The target was the putative nucleic acid-binding Zn ribbon protein from Leucobacter.

Target sequence: MLESVVVDMGWSSELEQARIIEEWPAFVGTATAEHTTVTGIRDGVLEIQCDSTTWATELRRLRAEMLTRLLTEYPDSEIRDLRFRAPGAPSWRHGPRVVPGRGPRDTYG

Starting antibody Fv, with each chain numbered sequentially: VH: QVQLVQSGAEVKKPGASVKVSCKAFGYTFTSSASHWVRQAPGQGLEWVGWIRPDSGKTNYAQKFQGRVTMTRDTSISTAYMELSRLRSDDTAVYYCARPPEGSVFPAIWGQGTMVTVSS VL: DIQMTQSPSSVSASVGDRVTIACRASESTSALINWYQQRPGKAPQLLIYADSKLQSGVPSRFSGSGSGTDFTLTINSLQPEDFATYYCQQYYSKLYTFGGGTKLEIK

Co-folded model of the target and the binder:
């Protein structure tokens, strides 16, 4: 399919979003790819599941740089932001380990 | 090195239209957007919109929707901005600007085109 | 539309001073903030992009920081060539919005 036909029909953002998901390992590099999974794109937000809180925290510090690269390499993607999620909390089933000042008052970016 | 050269100053009456050109010179043709930014005398910068030369896709500031049209002619590496139904408060210097290779934010600017709207 | 408020609108300072210019978005967004310098009669020049990255050729005395709605440009040890007008600019979802500018004048 010709690239100009894809743009004329309004598919360029969907195709570029699919490219981001497919090309994620090349985009972030092997080390990062081993600790992350793209879970989807919702309303222009690229959702990334990290396998540890440490990875989520470190990647959040790189958000501006990574978003700038996405804008450069995928100009038609309609991506607005990245969201990095830490692992779920099966260990949080203990309940009594709740740390004051975390959760609803979390100000970390 | 990309250099942007704009068309000359224009004097227009209210209700008219103006079309400003911005010709790119240098080694780099990119798919990066060509931006238009205006500055009224003694005032700040105001983004008007962008056009991508490869696709012709545009995006305009809400204030200019319905009055601005951006086009390009890739055969002569030229972007255009046309502003219609001119008013006296459209008097400004109009700049074109483009990102350098491998970037998305404007850093290469034309010299500016003064557009004066007066009766 | 997102509005960008810069403060102060002007500041007087001496060579060697440290200056901080603030920029506030009207809405909390996942934005990227750029900073431009404009000397009188000249086109703007990009200083800082993506919140804190220095554009090629920009001296390290310039730095950008901030998050959420509040962003700053800091100029350490002002030089004579730094007296100009400074604009913040927000990028969000293909839209670009400039702040009102801060004129930095020699004291």
């Amino acid at each position: 399919m010709l690239e100009s036909v894809v743009v004329d029909m309004g598919w360029s953002s969907e195709l570029e979003q699919a490219r981001i998901i497919e090309e994620w390992p090349a985009f972030v590099g092997t080390a990062t790819a081993e600790h992350t999974t793209v879970t989807g794109i919702r309303d222009g937000v690229l959702e990334i599941q990290c396998d540890s809180t440490t990875w989520a925290t470190e990647l959040r510090r790189l958000r501006a740089e990574m978003l700038t690269r996405l804008l450069t390499e995928y100009p038609d993607s309609e991506i607005r932001d990245l969201r990095f999620r830490a692992p779920g909390a099966p260990s949080w089933r203990h309940g009594p380990r709740v740390v004051p000042g975390r959760g609803p008052r979390d100000t970390y970016g | 090195q990309v250099q942007l050269v704009q068309s000359g100053a224009e004097v227009k009456k209210p209700g008219a239209s103006v079309k400003v050109s911005c010709k790119a010179f240098g080694y780099t043709f990119t798919s990066s957007a060509s931006h238009w930014v205006r500055q009224a005398p003694g005032q700040g910068l105001e983004w008007v919109g962008w056009i991508r030369p490869d696709s012709g896709k545009t995006n305009y500031a809400q204030k200019f929707q319905g009055r601005v049209t951006m086009t390009r002619d890739t055969s002569i590496s030229t972007a255009y901005m046309e502003l219609s139904r001119l008013r006296s408060d459209d008097t400004a210097v109009y700049y074109c600007a483009r990102p350098p290779e491998g970037s998305v934010f404007p850093a290469i600017w034309g010299q500016g085109t003064m557009v004066t709207v007066s009766s | 539309d997102i509005q960008m408020t810069q403060s102060p609108s002007s500041v007087s300072a001496s060579v060697g001073d440290r200056v901080t210019i603030a920029c506030r978005a009207s809405e909390s967004t996942s934005a990227l903030i750029n900073w431009y310098q404009q000397r009188p009669g000249k086109a703007p020049q990009l200083l800082i992009y993506a919140d804190s990255k220095l554009q090629s050729g920009v001296p390290s005395r310039f730095s950008g920081s901030g998050s959420g709605t509040d962003f700053t440009l800091t100029i350490n040890s002002l030089q004579p060539e730094d007296f100009a007008t400074y604009y913040c600019q927000q990028y969000y979802s293909k839209l670009y919005t400039f702040g009102g500018g801060t004129k930095l004048e020699i004291k």

All structures and effects reported here were derived from computational predictions, and none was measured.

## Round 1: light Ala50Lys

Light Ala50 in CDR-L2, which grazed target Ala64 and Thr68, was replaced with lysine. Predicted binding after the substitution was far weaker, and the parent sequence was kept. The variant could not be placed reliably on the target. A long, charged side chain probably did not fit so close to the target helix.

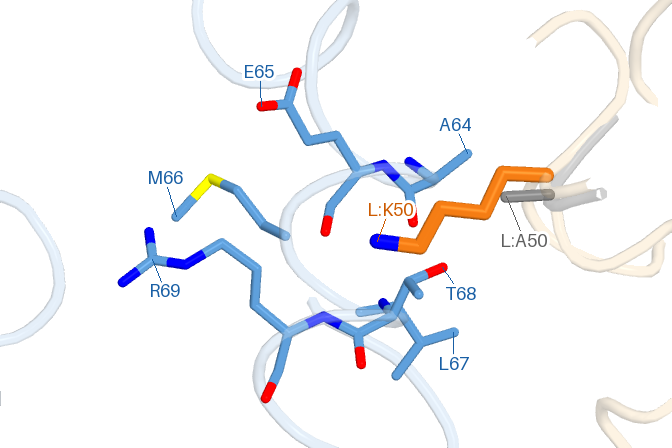
Light Ala50Lys is overlaid on the parent pose beside target Ala64 to Arg69, with the old side chain in gray, the new one in orange and target residues in blue. In every panel, a dashed line is a polar contact in that particular model; the text counts only contacts that most of the models share.

## Round 2: heavy Ser55Asp

Heavy Ser55 in CDR-H2 had no consistent target contact. Introduced into the parent sequence, Ser55Asp did not appreciably alter predicted binding and was not retained. The aspartate lay near the like charge of target Asp76, and heavy Arg52 lost its packing against target Pro75. Gains elsewhere, including a salt bridge from light Asp51 to target Arg63, may have offset these costs.

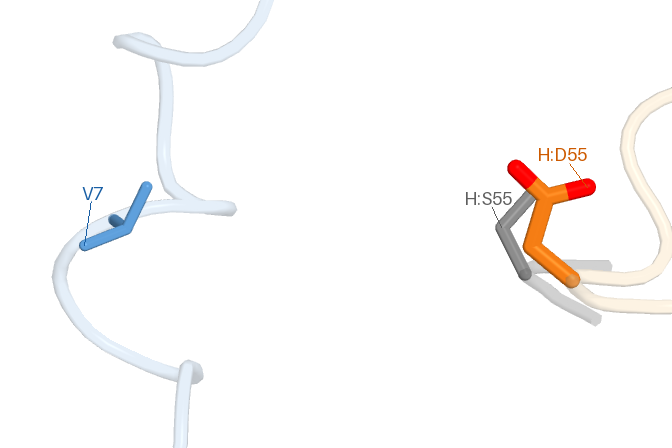
Heavy Ser55Asp is shown with target Val7.

## Round 3: heavy Ser103His

Heavy Ser103 in CDR-H3 made marginal contact with target Thr72. When it was changed to histidine, predicted binding went down, so serine stayed. No dependable model of the complex emerged. The imidazole ring may have been too bulky for this spot beside the helix.

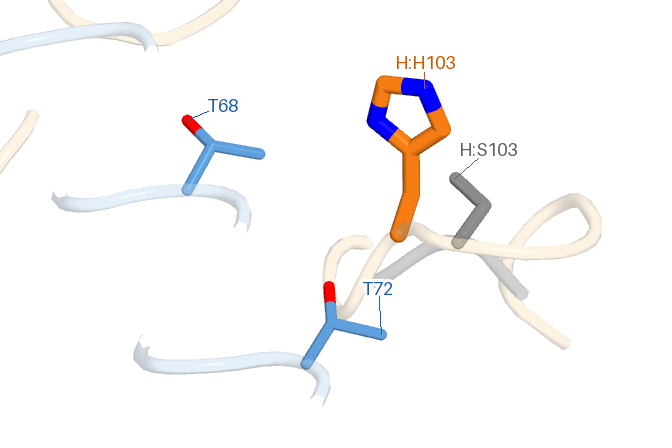
Heavy Ser103His is shown with target Thr68 and Thr72.

## Round 4: heavy Val104Ile

Heavy Val104 in CDR-H3 rested against target Leu71 and Thr72. With isoleucine in its place, the parent sequence was outperformed in predicted binding, and Val104Ile was carried forward. Isoleucine kept both contacts, and neighboring heavy Phe105 now packed against target Thr68. The extra carbon probably filled the space along the helix more fully while preserving a branched, nonpolar shape.

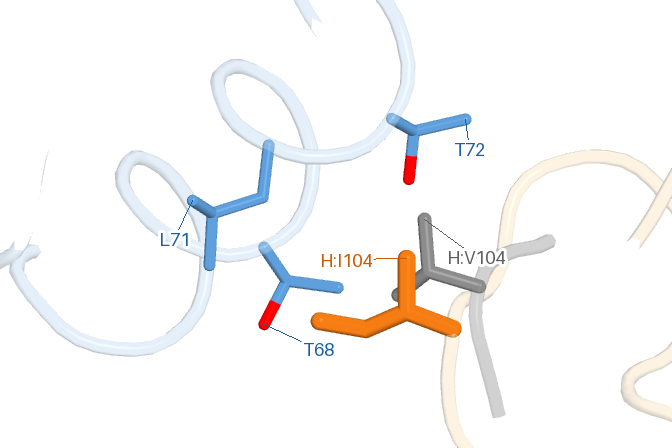
Heavy Val104Ile is shown with target Thr68, Leu71 and Thr72.

## Round 5: heavy Arg52Met

Heavy Arg52 in CDR-H2 lay against target Pro75 and formed a salt bridge with target Asp76. Arg52Met left predicted binding down relative to the parent sequence and was discarded. Methionine made no persistent target contact. Although long and flexible, it lacked the positive charge that presumably held arginine to this acidic loop.

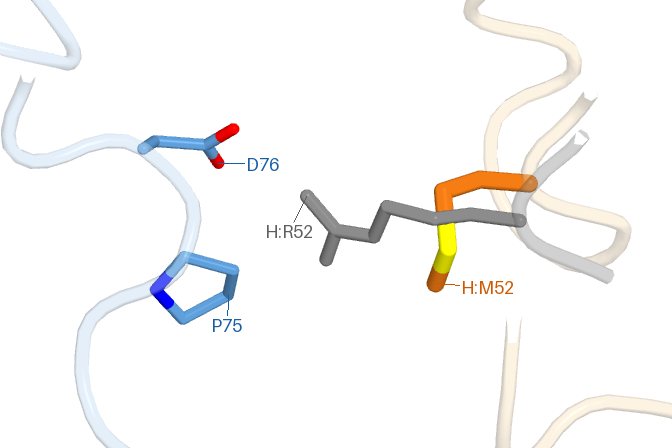
Heavy Arg52Met is shown with target Pro75 and Asp76.

## Round 6: light Ser30Thr

Light Ser30 in CDR-L1, which packed against target Asp81, was changed to threonine. The predicted effect was essentially neutral, and serine was kept. Threonine preserved the packing and added a hydrogen bond to target Asp81 and a backbone hydrogen bond with target Arg63. The contacts did not explain why these additions brought no gain.

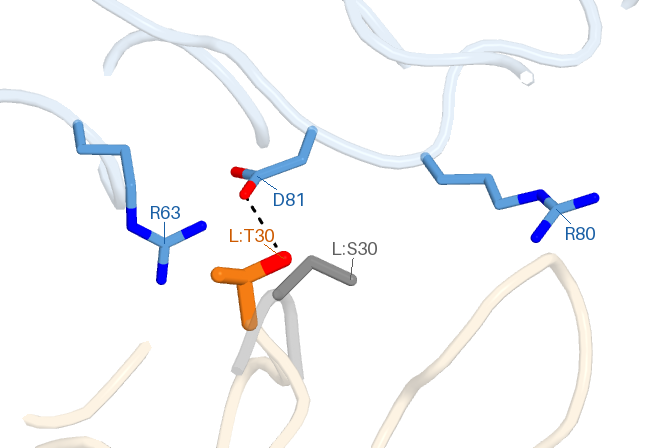
Light Ser30Thr is shown with target Arg63, Arg80 and Asp81.

## Round 7: light Tyr91Pro

Light Tyr91 in CDR-L3 leaned on target Leu71. Modelled binding after Tyr91Pro was much weaker, and the substitution was rejected. The variant had no well-defined binding pose. Proline removed the aromatic surface that covered the leucine and may also have distorted the CDR backbone.

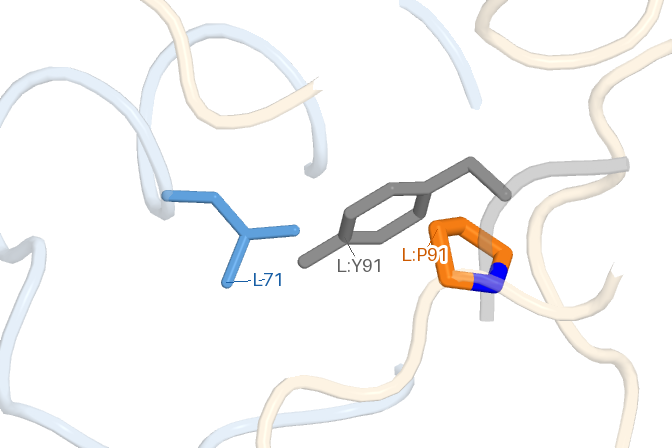
Light Tyr91Pro is shown with target Leu71.

## Round 8: heavy Ser103Asn

Heavy Ser103, still only brushing target Thr72, was replaced with asparagine. In the parent sequence, this change boosted predicted binding and was adopted. Asparagine made only glancing contact with target Thr68 and Thr72, which did not readily account for the gain. A compact amide may have suited an edge of the interface that accommodated histidine poorly.

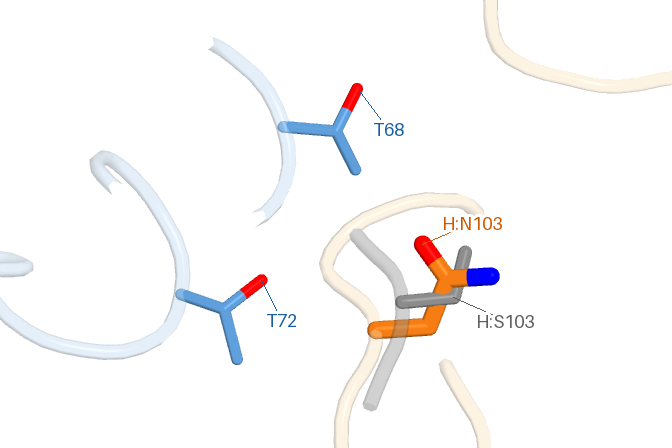
Heavy Ser103Asn is shown with target Thr68 and Thr72.

## Round 9: light Leu32Ser

Light Leu32 in CDR-L1 packed against target Ala64 and Leu67. When serine was substituted, predicted binding fell sharply, and the parent sequence stood. No reliable pose was obtained. A small, polar side chain probably left this hydrophobic patch of the helix without a suitable partner.

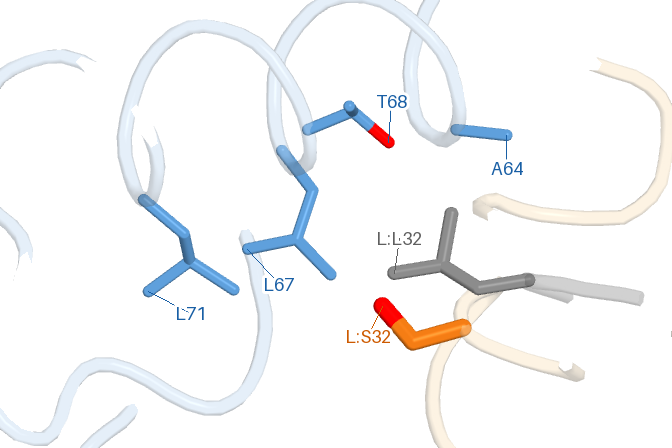
Light Leu32Ser is shown with target Ala64, Leu67, Thr68 and Leu71.

## Round 10: heavy Ile104Thr

Heavy Ile104, in contact with target Leu71 and Thr72, was changed to threonine. The parent sequence was predicted to be by far the better binder and was kept. The variant's placement on the target was uncertain. Threonine shares the beta branching of isoleucine but is smaller and carries a hydroxyl, which suggested that this position depended on nonpolar bulk.

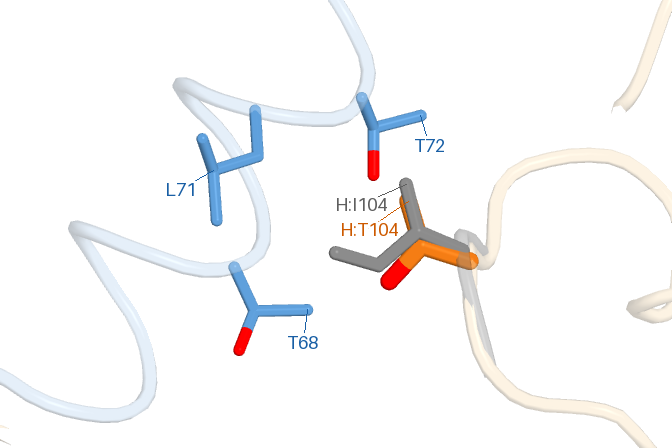
Heavy Ile104Thr is overlaid on the parent pose beside target Thr68, Leu71 and Thr72.

## Round 11: light Leu32Val

Light Leu32, which lay against target Ala64 and Leu67, was shortened to valine. Predicted binding was up relative to the parent sequence, and Leu32Val was carried forward. Valine kept only the Ala64 contact, but light Asp51 and Lys53 now packed against target Ala64 and Glu65, respectively. The shorter side chain may have let CDR-L2 settle closer to the helix while supplying the nonpolar surface that serine lacked.

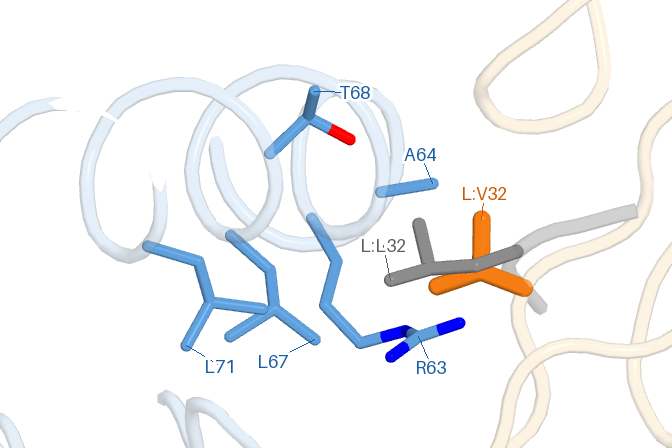
Light Leu32Val is shown with target Arg63, Ala64, Leu67, Thr68 and Leu71.

## Round 12: light Tyr92Gln

Light Tyr92 in CDR-L3 formed a hydrogen bond with target Arg80. The computed effect of Tyr92Gln was best described as neutral, and tyrosine remained. Glutamine had no stable target contact, so the original hydrogen bond probably contributed little, perhaps because water could replace it.

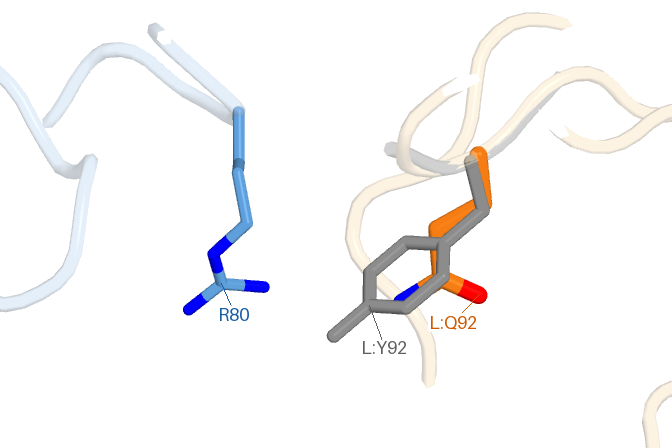
Light Tyr92Gln is shown with target Arg80.

## Round 13: heavy Phe105Tyr

Heavy Phe105 in CDR-H3 rested on target Thr68. Predicted binding after Phe105Tyr was stronger, and the variant became the parent sequence. Tyrosine maintained the packing and added a hydrogen bond to the same threonine, although heavy Ile104 lost its contact with target Thr72. The new hydroxyl probably helped by pairing with a polar group that the ring already lay beside.

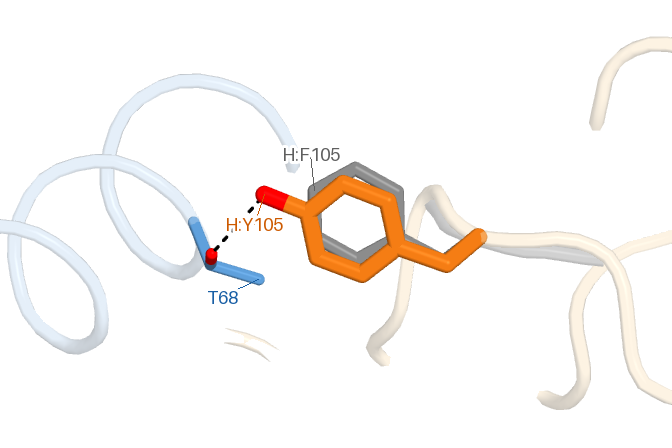
Heavy Phe105Tyr is shown with target Thr68.

## Round 14: light Lys94Val

Light Lys94 in CDR-L3 formed a salt bridge with target Glu78. Placed in the parent sequence, Lys94Val severely impaired modelled binding and was dropped. Valine found no lasting partner, although heavy Ile104 regained contact with target Thr72. The likely cost was the loss of a link to the target loop with nothing to replace it there.

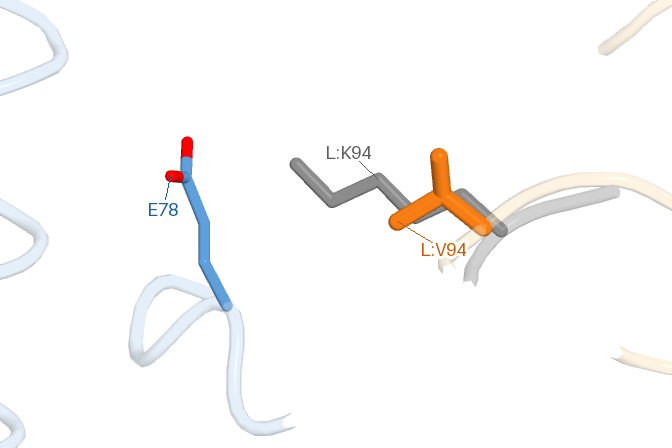
Light Lys94Val is shown with target Glu78.

## Round 15: heavy Ile104Val

Heavy Ile104, now packed against target Leu71 alone, was returned to valine. With this reversion, predicted binding went down steeply, so isoleucine was retained. Valine touched both target Leu71 and Thr72, and light Lys94 gained packing against target Glu78, so the contacts did not explain the loss. The direction agreed with round 4, suggesting that the larger side chain fitted more snugly.

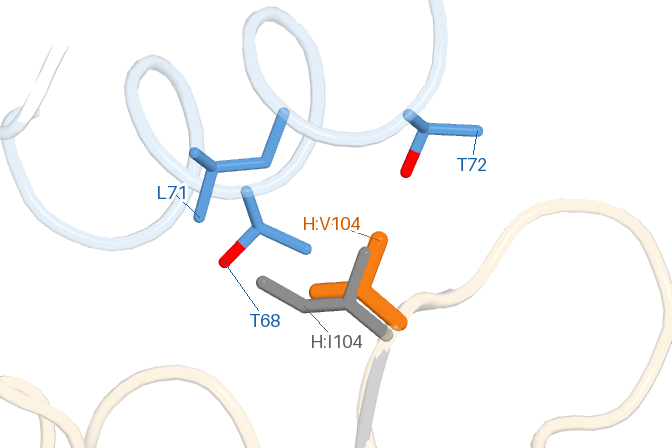
Heavy Ile104Val is shown with target Thr68, Leu71 and Thr72.

## Round 16: light Lys94Tyr

Light Lys94, paired with target Glu78, was replaced with tyrosine. The parent sequence was roughly matched in predicted binding and was left unchanged. Tyrosine packed against target Pro75 and Glu78 and hydrogen-bonded to the backbone of both, while light Asp51 gained a salt bridge with target Arg63. These interactions, absent with valine, probably compensated for the lost charge pair.

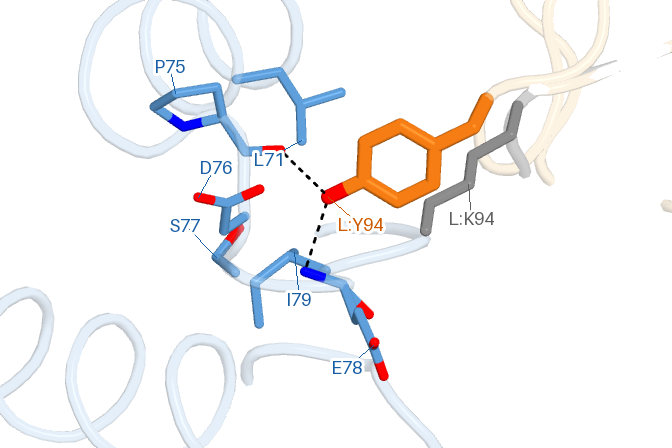
Light Lys94Tyr is shown with target Leu71 and Pro75 to Ile79.

## Round 17: heavy Gly102Asn

Heavy Gly102 in CDR-H3 just reached target Thr72. Gly102Asn left predicted binding about level with that of the parent sequence and was not adopted. Asparagine made the same faint contact, suggesting that a side chain had room here but little to engage.

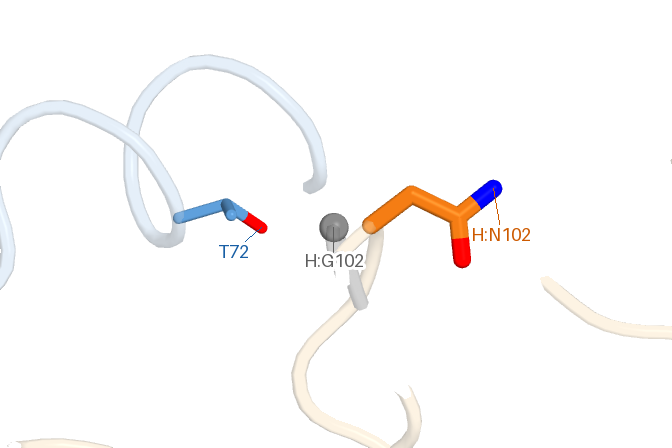
Heavy Gly102Asn is shown with target Thr72.

## Final design and target preferences

The best design combined heavy Ser103Asn, Val104Ile and Phe105Tyr with light Leu32Val. It was predicted to bind far better than the starting antibody, and its interface was modelled with confidence.

Final sequence: VH: QVQLVQSGAEVKKPGASVKVSCKAFGYTFTSSASHWVRQAPGQGLEWVGWIRPDSGKTNYAQKFQGRVTMTRDTSISTAYMELSRLRSDDTAVYYCARPPEGNIYPAIWGQGTMVTVSS VL: DIQMTQSPSSVSASVGDRVTIACRASESTSAVINWYQQRPGKAPQLLIYADSKLQSGVPSRFSGSGSGTDFTLTINSLQPEDFATYYCQQYYSKLYTFGGGTKLEIK

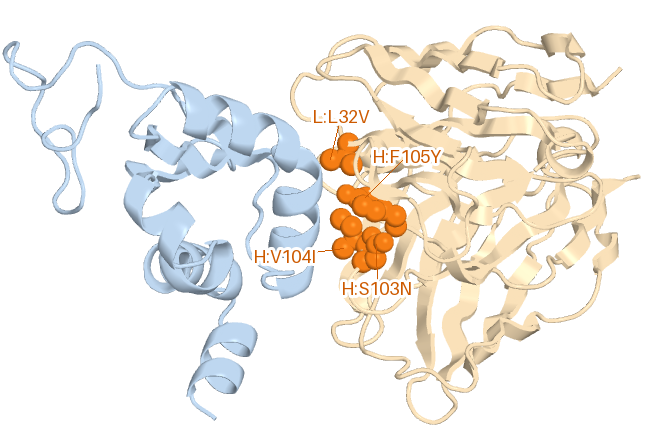
The final complex is shown with the target in pale blue, the binder in pale orange and the side chains that differ from the start as orange spheres.

Along the target helix, the predictions favored closely fitted hydrophobic side chains: isoleucine at heavy 104 and tyrosine at light 91 against target Leu71, and valine at light 32 and a small alanine at light 50 against target Ala64. Near target Thr68 and Thr72 they favored polar groups, with a hydrogen-bonding tyrosine at heavy 105 and asparagine at heavy 103.

At the acidic loop, they favored arginine at heavy 52 for target Asp76, and a residue at light 94 able to engage target Glu78, whether lysine or tyrosine. The salt bridges from heavy Lys57 to target Glu78 and from light Lys53 to target Glu65 persisted but were not tested. Heavy 55 and 102 and light 30 and 92 each tolerated the one substitution tried.

The predictions argued most strongly against lysine at light 50, proline at light 91, serine at light 32, valine at light 94, and threonine or valine at heavy 104. They also disfavored histidine at heavy 103 and an uncharged methionine at heavy 52.